The target was a 2Fe-2S ferredoxin-like protein from Glaciecola sp., with this sequence: MSETKQTRSISIANGPSFLSRPDNTLLADLEAQGIPIEYHCREGYCGACRCKLISGEVDYTVDPLAFIDDDEILPCCTVALTDVVLEI

The starting design was a 90-residue minibinder: PPVRARARLLPDGTILIGIAFRRHNYGIKILPDSVIVDADSPEASLRDYRIMEEIGERMIGAESNRRIRRRARELVRELINNPLDLEIIQ

A model of the two together, with the target as the first chain:
Amino acid sequence: MSETKQTRSISIANGPSFLSRPDNTLLADLEAQGIPIEYHCREGYCGACRCKLISGEVDYTVDPLAFIDDDEILPCCTVALTDVVLEI
Amino acid sequence: PPVRARARLLPDGTILIGIAFRRHNYGIKILPDSVIVDADSPEASLRDYRIMEEIGERMIGAESNRRIRRRARELVRELINNPLDLEIIQ
């Protein structure tokens, strides 16, 4: 497995933890692990995938159009910059 | 009720609009001859959803960022009947 991007721990509050994969968004990693998460557009404009970022930092692959709270992120268009803890 | 909106014109001519209204976020994708609306929850009201569809339908054929910004503000004010300020980007 290539390490061109650093692998991060993705933890679900009161749930499982797993490792990120290179080039995956958080949504792709969540889907690969079978974590149920709502989504519709997958492009950051509807907000259906929003969840809380309990700890850690993310970066956006596109500037989102959806309006979300300061403690929320859009897994469909984010990647982990650090280990993260999500509440879904 | 307050409403907020952002818009972006994609290189292929597709227009994306994000609208926050009455505790829900709506995404409107405007193609040359059709509109797709996604709400952030299945609990969004049908009435508000249809307003978003109408906004999208009236935006079909918008050709420039300047006119998109102006037109979106006009439509949101007209169809939502809300005098609040709008945030339009792109």

The site lay on the target's loops, in two stretches. One included His40, Cys41, Glu43, Tyr45 through Ala48, and Arg50; the other ran from Asp63 to Phe67, with the hydrophobic Leu65 along the way. The binder met them mainly with its beta strands.

None of these binders was made or tested; every structure and binding effect you'll hear about was computed. Each trial mutated the best design so far, which we'll call the reference, and mutations always refer to the binder.

## Trial 1: G27D

We began with G27D, on the binder's third strand, where Gly27 only grazed the target's Tyr45 and Cys46. As a result of this mutation, predicted affinity dropped. The variant had no reliable pose, so we couldn't read its contacts, but there may have been too little room for a side chain here.

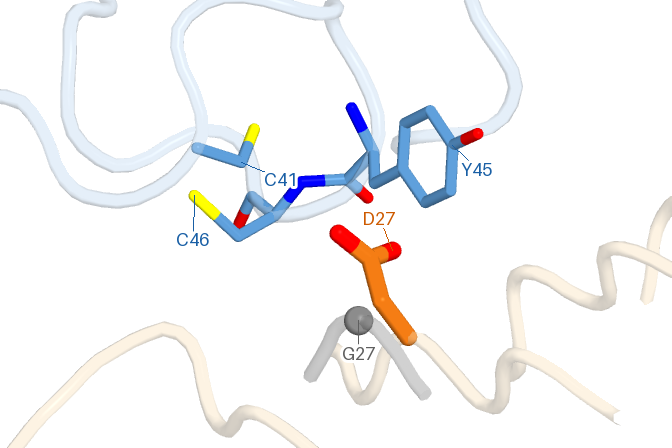
G27D with the target's Cys41, Tyr45 and Cys46, the old side chain in gray, the new in orange and target residues in blue. Throughout, dashed lines are the polar contacts of just the one model drawn; the discussion ignores those that don't recur across predictions.

## Trial 2: A5Q, A20V, Y26P

Next came A5Q, A20V and Y26P, one on each of the first three strands. Ala20 rested against the target's Phe67, Ala5 just brushed it, and Tyr26 skimmed the target's Tyr45 and Cys46. In our computational screen, the trio was predicted to weaken binding greatly. No dependable pose emerged. Proline, lacking the backbone NH that strands use to pair, was a natural suspect, though any of the three could have contributed.

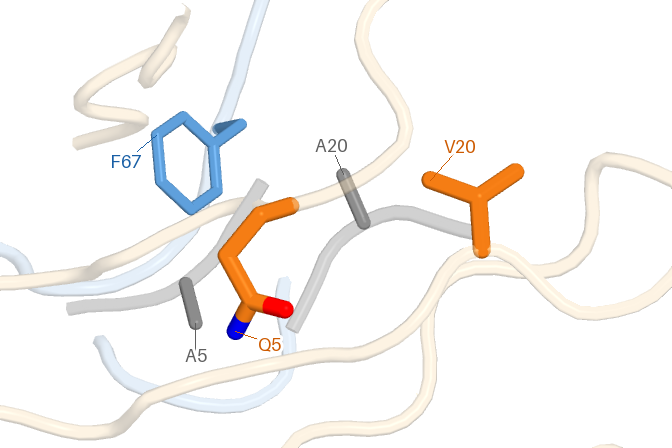
A5Q and A20V beside the target's Phe67, with the variant laid onto the earlier design's pose.

## Trial 3: E87A

E87A removed a negative charge from the fifth strand, where Glu87 had no lasting contact with the target. This yielded a binder modelled to grip about as firmly as the reference. The alanine made no steady contact either, so the interface presumably had little use for this side chain. Glu87 stayed.

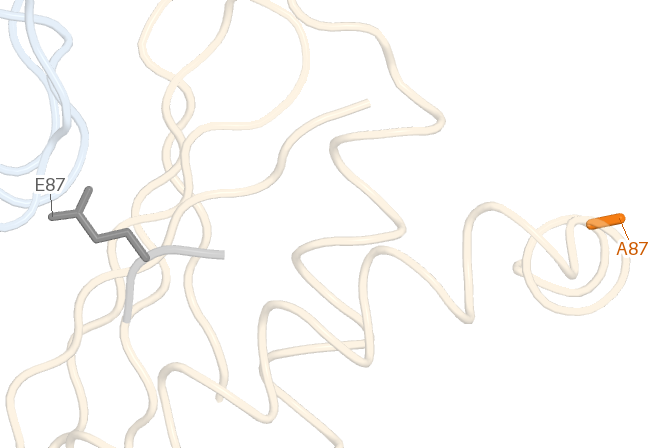
E87A, with the old binder laid onto the new pose and no target residue close enough to draw.

## Trial 4: R6P, A7N

R6P and A7N changed neighbors on the first strand. Arg6 hydrogen-bonded to the backbone of the target's Pro64 and lay across Leu65 and Phe67, while Ala7 hardly reached Leu65. The computed verdict was strongly detrimental, and the pose became uncertain. Proline could offer neither arginine's reach nor its hydrogen bond, and may have distorted the strand, but we couldn't separate its effect from the asparagine's.

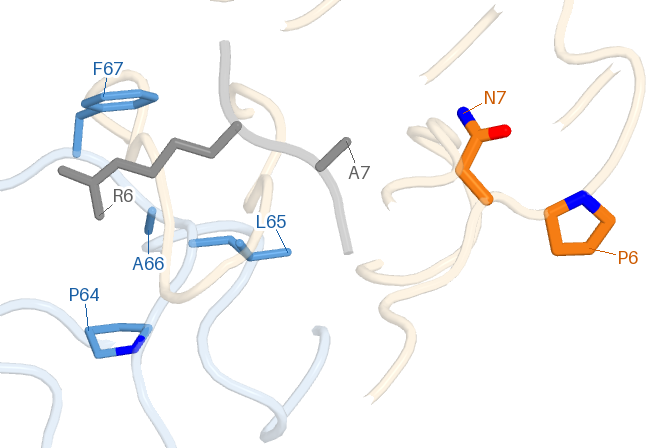
R6P and A7N near the target's Pro64, Leu65, Ala66 and Phe67, with the variant laid onto the earlier design's pose.

## Trial 5: K29W

K29W replaced a third-strand lysine that formed a salt bridge with the target's Glu43 and leaned on Tyr45. With this mutation, the binder was expected to bind less tightly, and it could not be placed with confidence. Lysine probably suited the spot by doing two jobs: its hydrocarbon stem met the ring, and its charged tip met the acid. Tryptophan brought bulk without the charge.

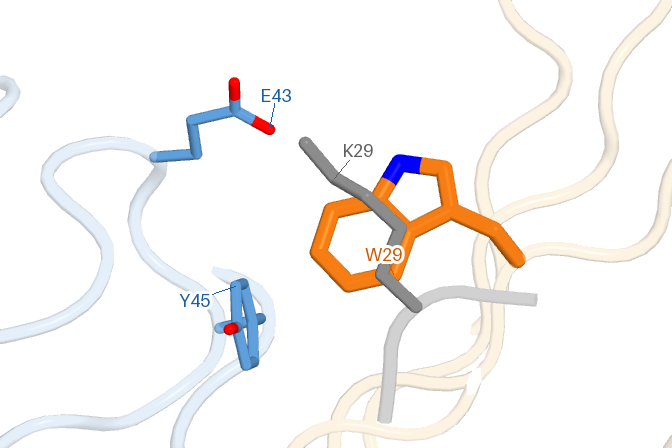
K29W with the target's Glu43 and Tyr45.

## Trial 6: Y26P, I89M

Here Y26P was paired with I89M. Tyr26 had only marginal contact with the target's Tyr45 and Cys46, and Ile89, on the fifth strand, had nothing steady. Predicted binding strength came out lower than for the reference, again without a trustworthy pose. Both variants with Pro26 had now lost ground, which hinted at a disturbed strand, although neither isolated the proline.

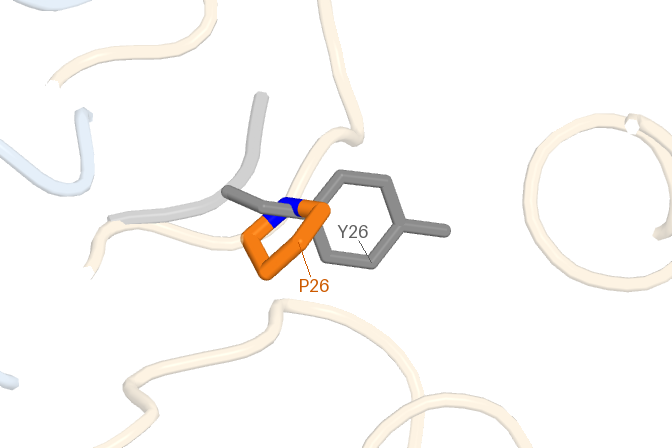
Y26P, with no target residue near enough to be shown.

## Trial 7: G27V

G27V put a branched, hydrophobic side chain on the glycine that grazed the target's Tyr45 and Cys46. As a result, computed affinity fell, and the binder's placement was unresolved. Valine normally sits well in strands and carries no charge, so size seemed the simplest explanation covering both it and aspartate.

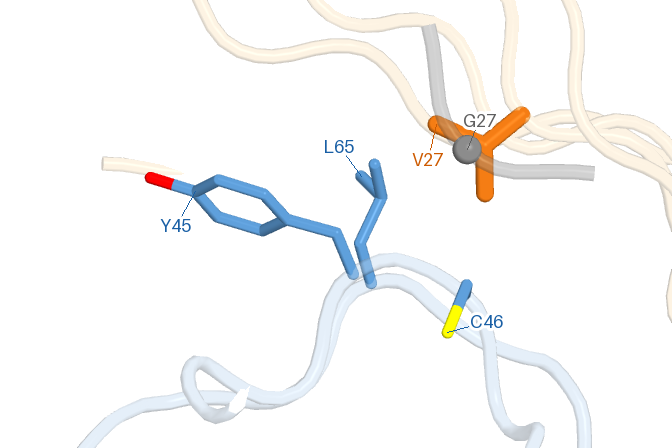
G27V with the target's Tyr45, Cys46 and Leu65.

## Trial 8: R6Y, N25I, D40L

R6Y, N25I and D40L replaced three polar residues. Arg6 touched the target's Pro64, Leu65 and Phe67. Asn25, on the third strand, sat against the target's Ala66 and hydrogen-bonded to the Phe67 backbone. Asp40, in a binder loop, met the target's Gly47 and formed a salt bridge with Arg50.

Our screen predicted much weaker binding and gave no credible pose. The added hydrophobic surface likely couldn't make up for the polar pairings, though each mutation's share was unknown.

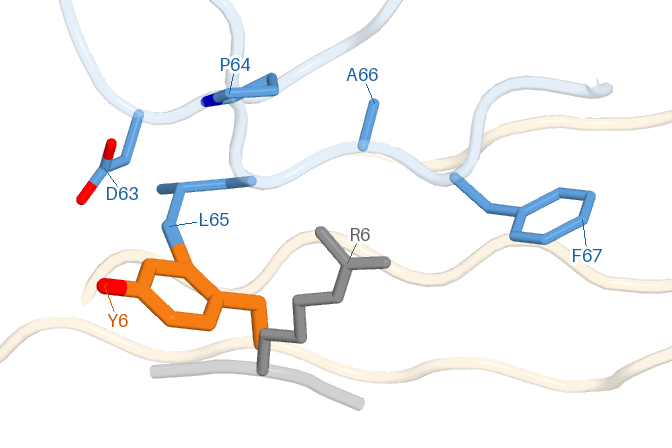
R6Y with the target's loop from Asp63 to Phe67.

## Trial 9: R8S, G27A

R8S shortened a first-strand arginine that hydrogen-bonded to the backbone of the target's Asp63 and lay against Leu65. G27A added a methyl group at the edge of the target's Tyr45 and Cys46. The pair yielded a binder predicted to grip less firmly than the reference, with no settled pose. Serine was probably too short to stand in for arginine, or even alanine may have crowded position 27.

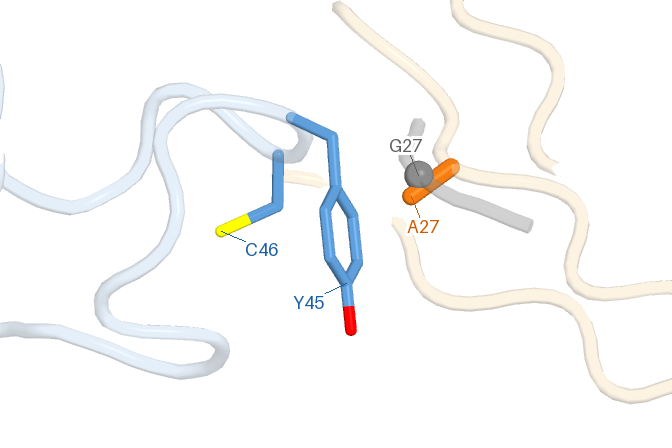
G27A with the target's Tyr45 and Cys46.

## Trial 10: R4G, K29N, D40Y

R4G, K29N and D40Y each removed a charge. Arg4, on the first strand, rested on the target's Phe67, while Lys29 and Asp40 paired with the target's Glu43 and Arg50, respectively. The modelled verdict was heavily detrimental, and the pose was unreliable. Giving up both salt bridges and some cover for Phe67 was a plausible cause, but no single mutation could be blamed.

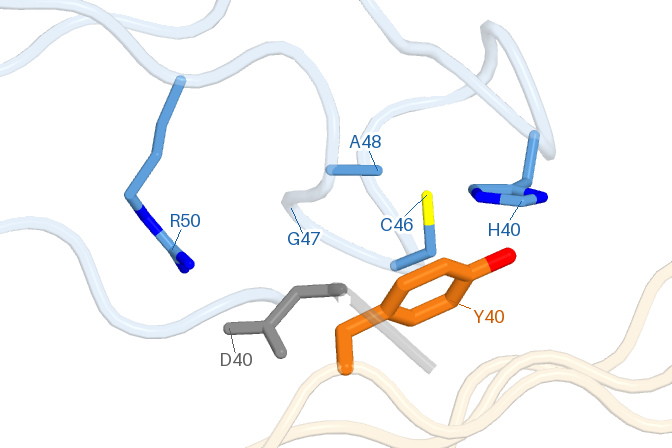
D40Y with the target's His40, Cys46, Gly47, Ala48 and Arg50.

## Trial 11: D38Y

D38Y was on the fourth strand, where Asp38 lay against the target's His40 and Cys46 without forming a salt bridge. With this mutation, the binder was expected to bind more tightly, and it became the reference. Tyr38 kept both contacts and added the target's Cys41 and Tyr45. A broad aromatic ring probably suited this patch of rings and sulfur atoms better than a small carboxylate, which is costly to strip of water.

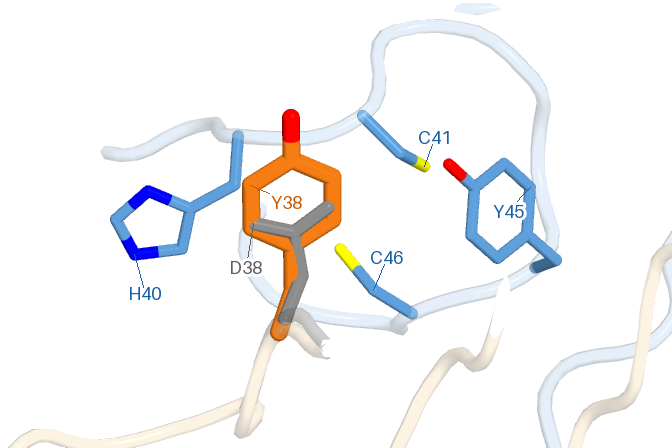
D38Y with the target's His40, Cys41, Tyr45 and Cys46.

## Trial 12: I17L, Y26A, D40K

We then had I17L, Y26A and D40K. Ile17, on the second strand, brushed the target's Tyr45 and Leu65, Tyr26 skimmed Tyr45 and Cys46, and Asp40 held its salt bridge to Arg50. Modelled binding strength was far lower than for the reference.

Leu17 and Ala26 remained peripheral. Lys40 touched the target's Ala48 and hydrogen-bonded to its backbone, but put a positive charge beside Arg50. The binder's Asn25 traded its bond to the Phe67 backbone for one to Arg50, and Ile89 reached the target's Leu65. Charge repulsion was the likeliest problem, though it wasn't tested alone.

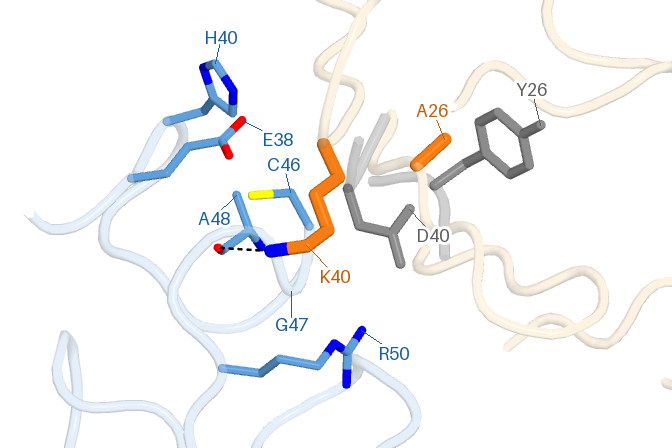
D40K and Y26A, with target residues including His40, Gly47, Ala48 and Arg50.

## Trial 13: I17M, G18A

I17M and G18A sat side by side on the second strand. Both old residues only brushed the target's Tyr45 and Leu65, and Gly18 also grazed Phe67. As a result of the pair, predicted affinity rose, and both were carried forward.

Met17 stayed at the margin, but Ala18 now nestled against Leu65 and Phe67, and the binder's Ile89 also settled on Leu65. The new methyl plausibly filled a small hydrophobic gap, although methionine may have helped too.

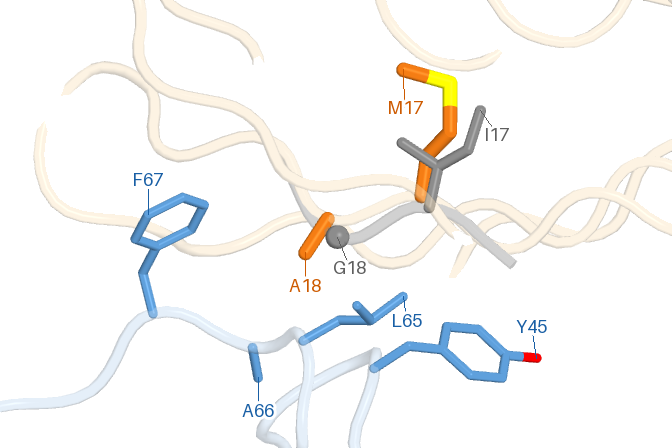
G18A and I17M with the target's Tyr45, Leu65, Ala66 and Phe67.

## Trial 14: A5G, A20L, Y26F

Now came A5G, A20L and Y26F. Ala5 hardly met the target's Phe67, Ala20 rested on it, and Tyr26 skimmed Tyr45. In our screen, these were predicted to strengthen binding, so all three entered the reference.

Gly5 and Phe26 made only glancing contact, Leu20 lay on Phe67, and the binder's Asp40 now also pressed against the target's Arg50. Leucine may have covered the ring more fully than alanine, but the contacts didn't settle which mutation mattered.

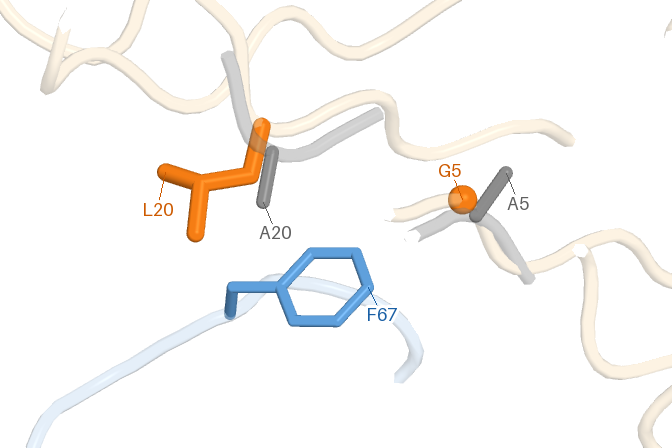
A20L and A5G with the target's Phe67.

## Trial 15: R4L

R4L changed the first-strand arginine that rested on the target's Phe67. It yielded a binder expected to grip about as firmly as the reference. Leucine touched the same ring, suggesting that the position needed a nonpolar surface more than a charge, and that arginine's stem already supplied one. Arg4 stayed.

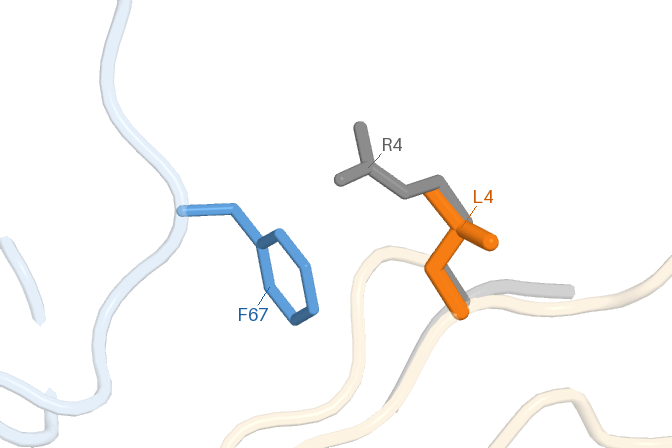
R4L with the target's Phe67.

## Trial 16: L16F, I28P

L16F and I28P both lay near the target's Tyr45. Leu16, on the second strand, sat against that ring, while Ile28, on the third, scarcely reached it. The computed verdict was severely detrimental, with no convincing pose. Phenylalanine may have crowded the tyrosine, proline may have disrupted the strand, or both.

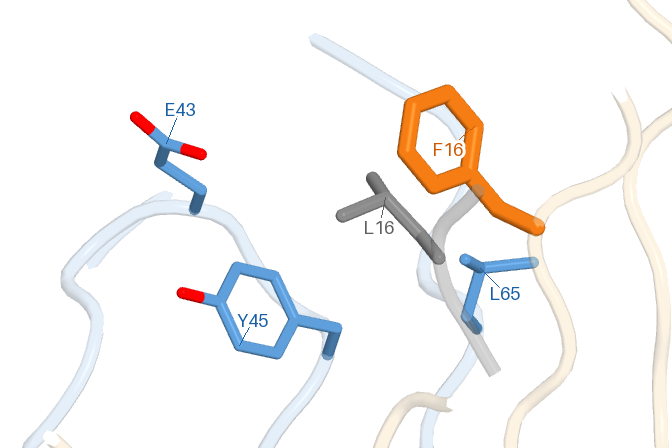
L16F with the target's Glu43, Tyr45 and Leu65.

## Trial 17: F26Y

F26Y restored the hydroxyl on a ring that only skimmed the target's Tyr45. With it, the binder was expected to bind about as tightly, so Phe26 stayed. Tyrosine's contact was just as slight. This suggested that the gain in trial 14 had come from A20L, A5G or the two together.

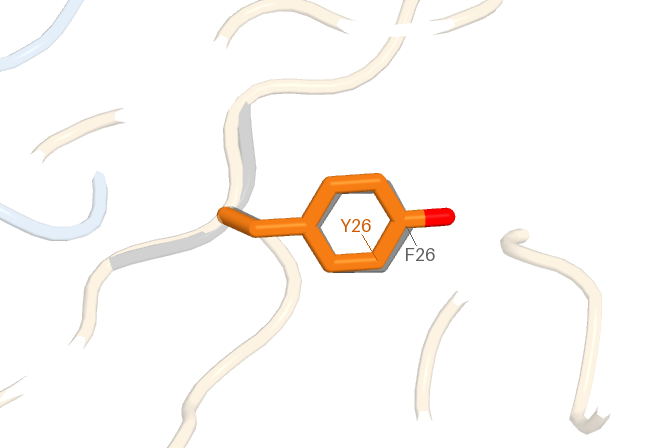
F26Y, with no target residue within drawing range.

## Trial 18: A18P, I89V

A18P replaced the alanine nestled against the target's Leu65 and Phe67, and I89V shortened the isoleucine that also touched Leu65. Predicted binding strength was far below the reference's, and no firm pose was found. Proline may have deformed the second strand, while valine may have fallen short of Leu65; we couldn't tell these apart.

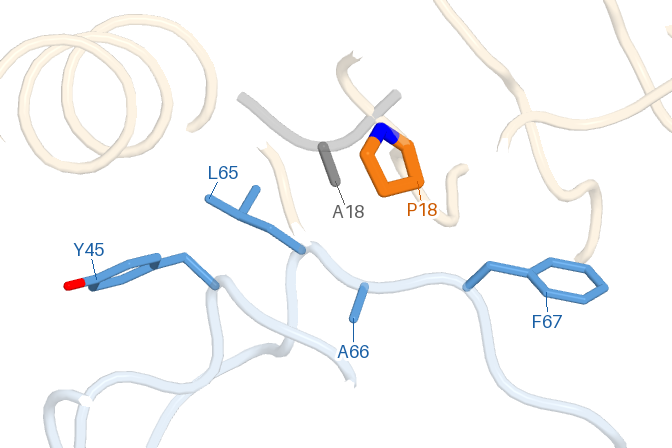
A18P with the target's Tyr45, Leu65, Ala66 and Phe67.

## What the target wants

The best design came from trial 14 and carried A5G, I17M, G18A, A20L, Y26F and D38Y. It was predicted to bind far better than the start, with a confidently modelled interface.

Its sequence was: PPVRGRARLLPDGTILMAILFRRHNFGIKILPDSVIVYADSPEASLRDYRIMEEIGERMIGAESNRRIRRRARELVRELINNPLDLEIIQ

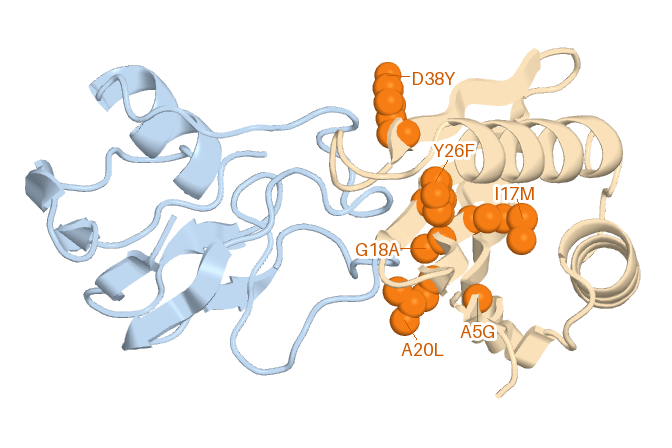
The whole final complex, with the target in pale blue, the binder in pale orange and side chains that differ from the start as orange spheres.

So what did the predictions favor? First, they favored nonpolar cover for the target's Leu65 and Phe67, supplied by the binder's Ala18, Leu20, Ile89 and Arg4, where leucine served equally well. Second, they favored an aromatic ring at binder position 38, against the target's His40, Cys41, Tyr45 and Cys46. That was the only gain traced to a single mutation. The binder's Leu16 also covered Tyr45.

Around this packing, they favored keeping the polar partners: a positive Lys29 for the target's Glu43, and a negative Asp40 for its Arg50. The binder's long Arg6 and Arg8 hydrogen-bonded to the target backbone at Leu65, Ala66 and Asp63, and its compact Asn25 did so at Tyr45, Cys46 and Phe67. Of these five, only Lys29 was changed alone, so the case for the others was less direct.

Finally, the predictions favored leaving binder position 27 as glycine, keeping proline out of the strands, and avoiding both a positive charge beside the target's Arg50 and the exchange of a salt bridge for mere bulk.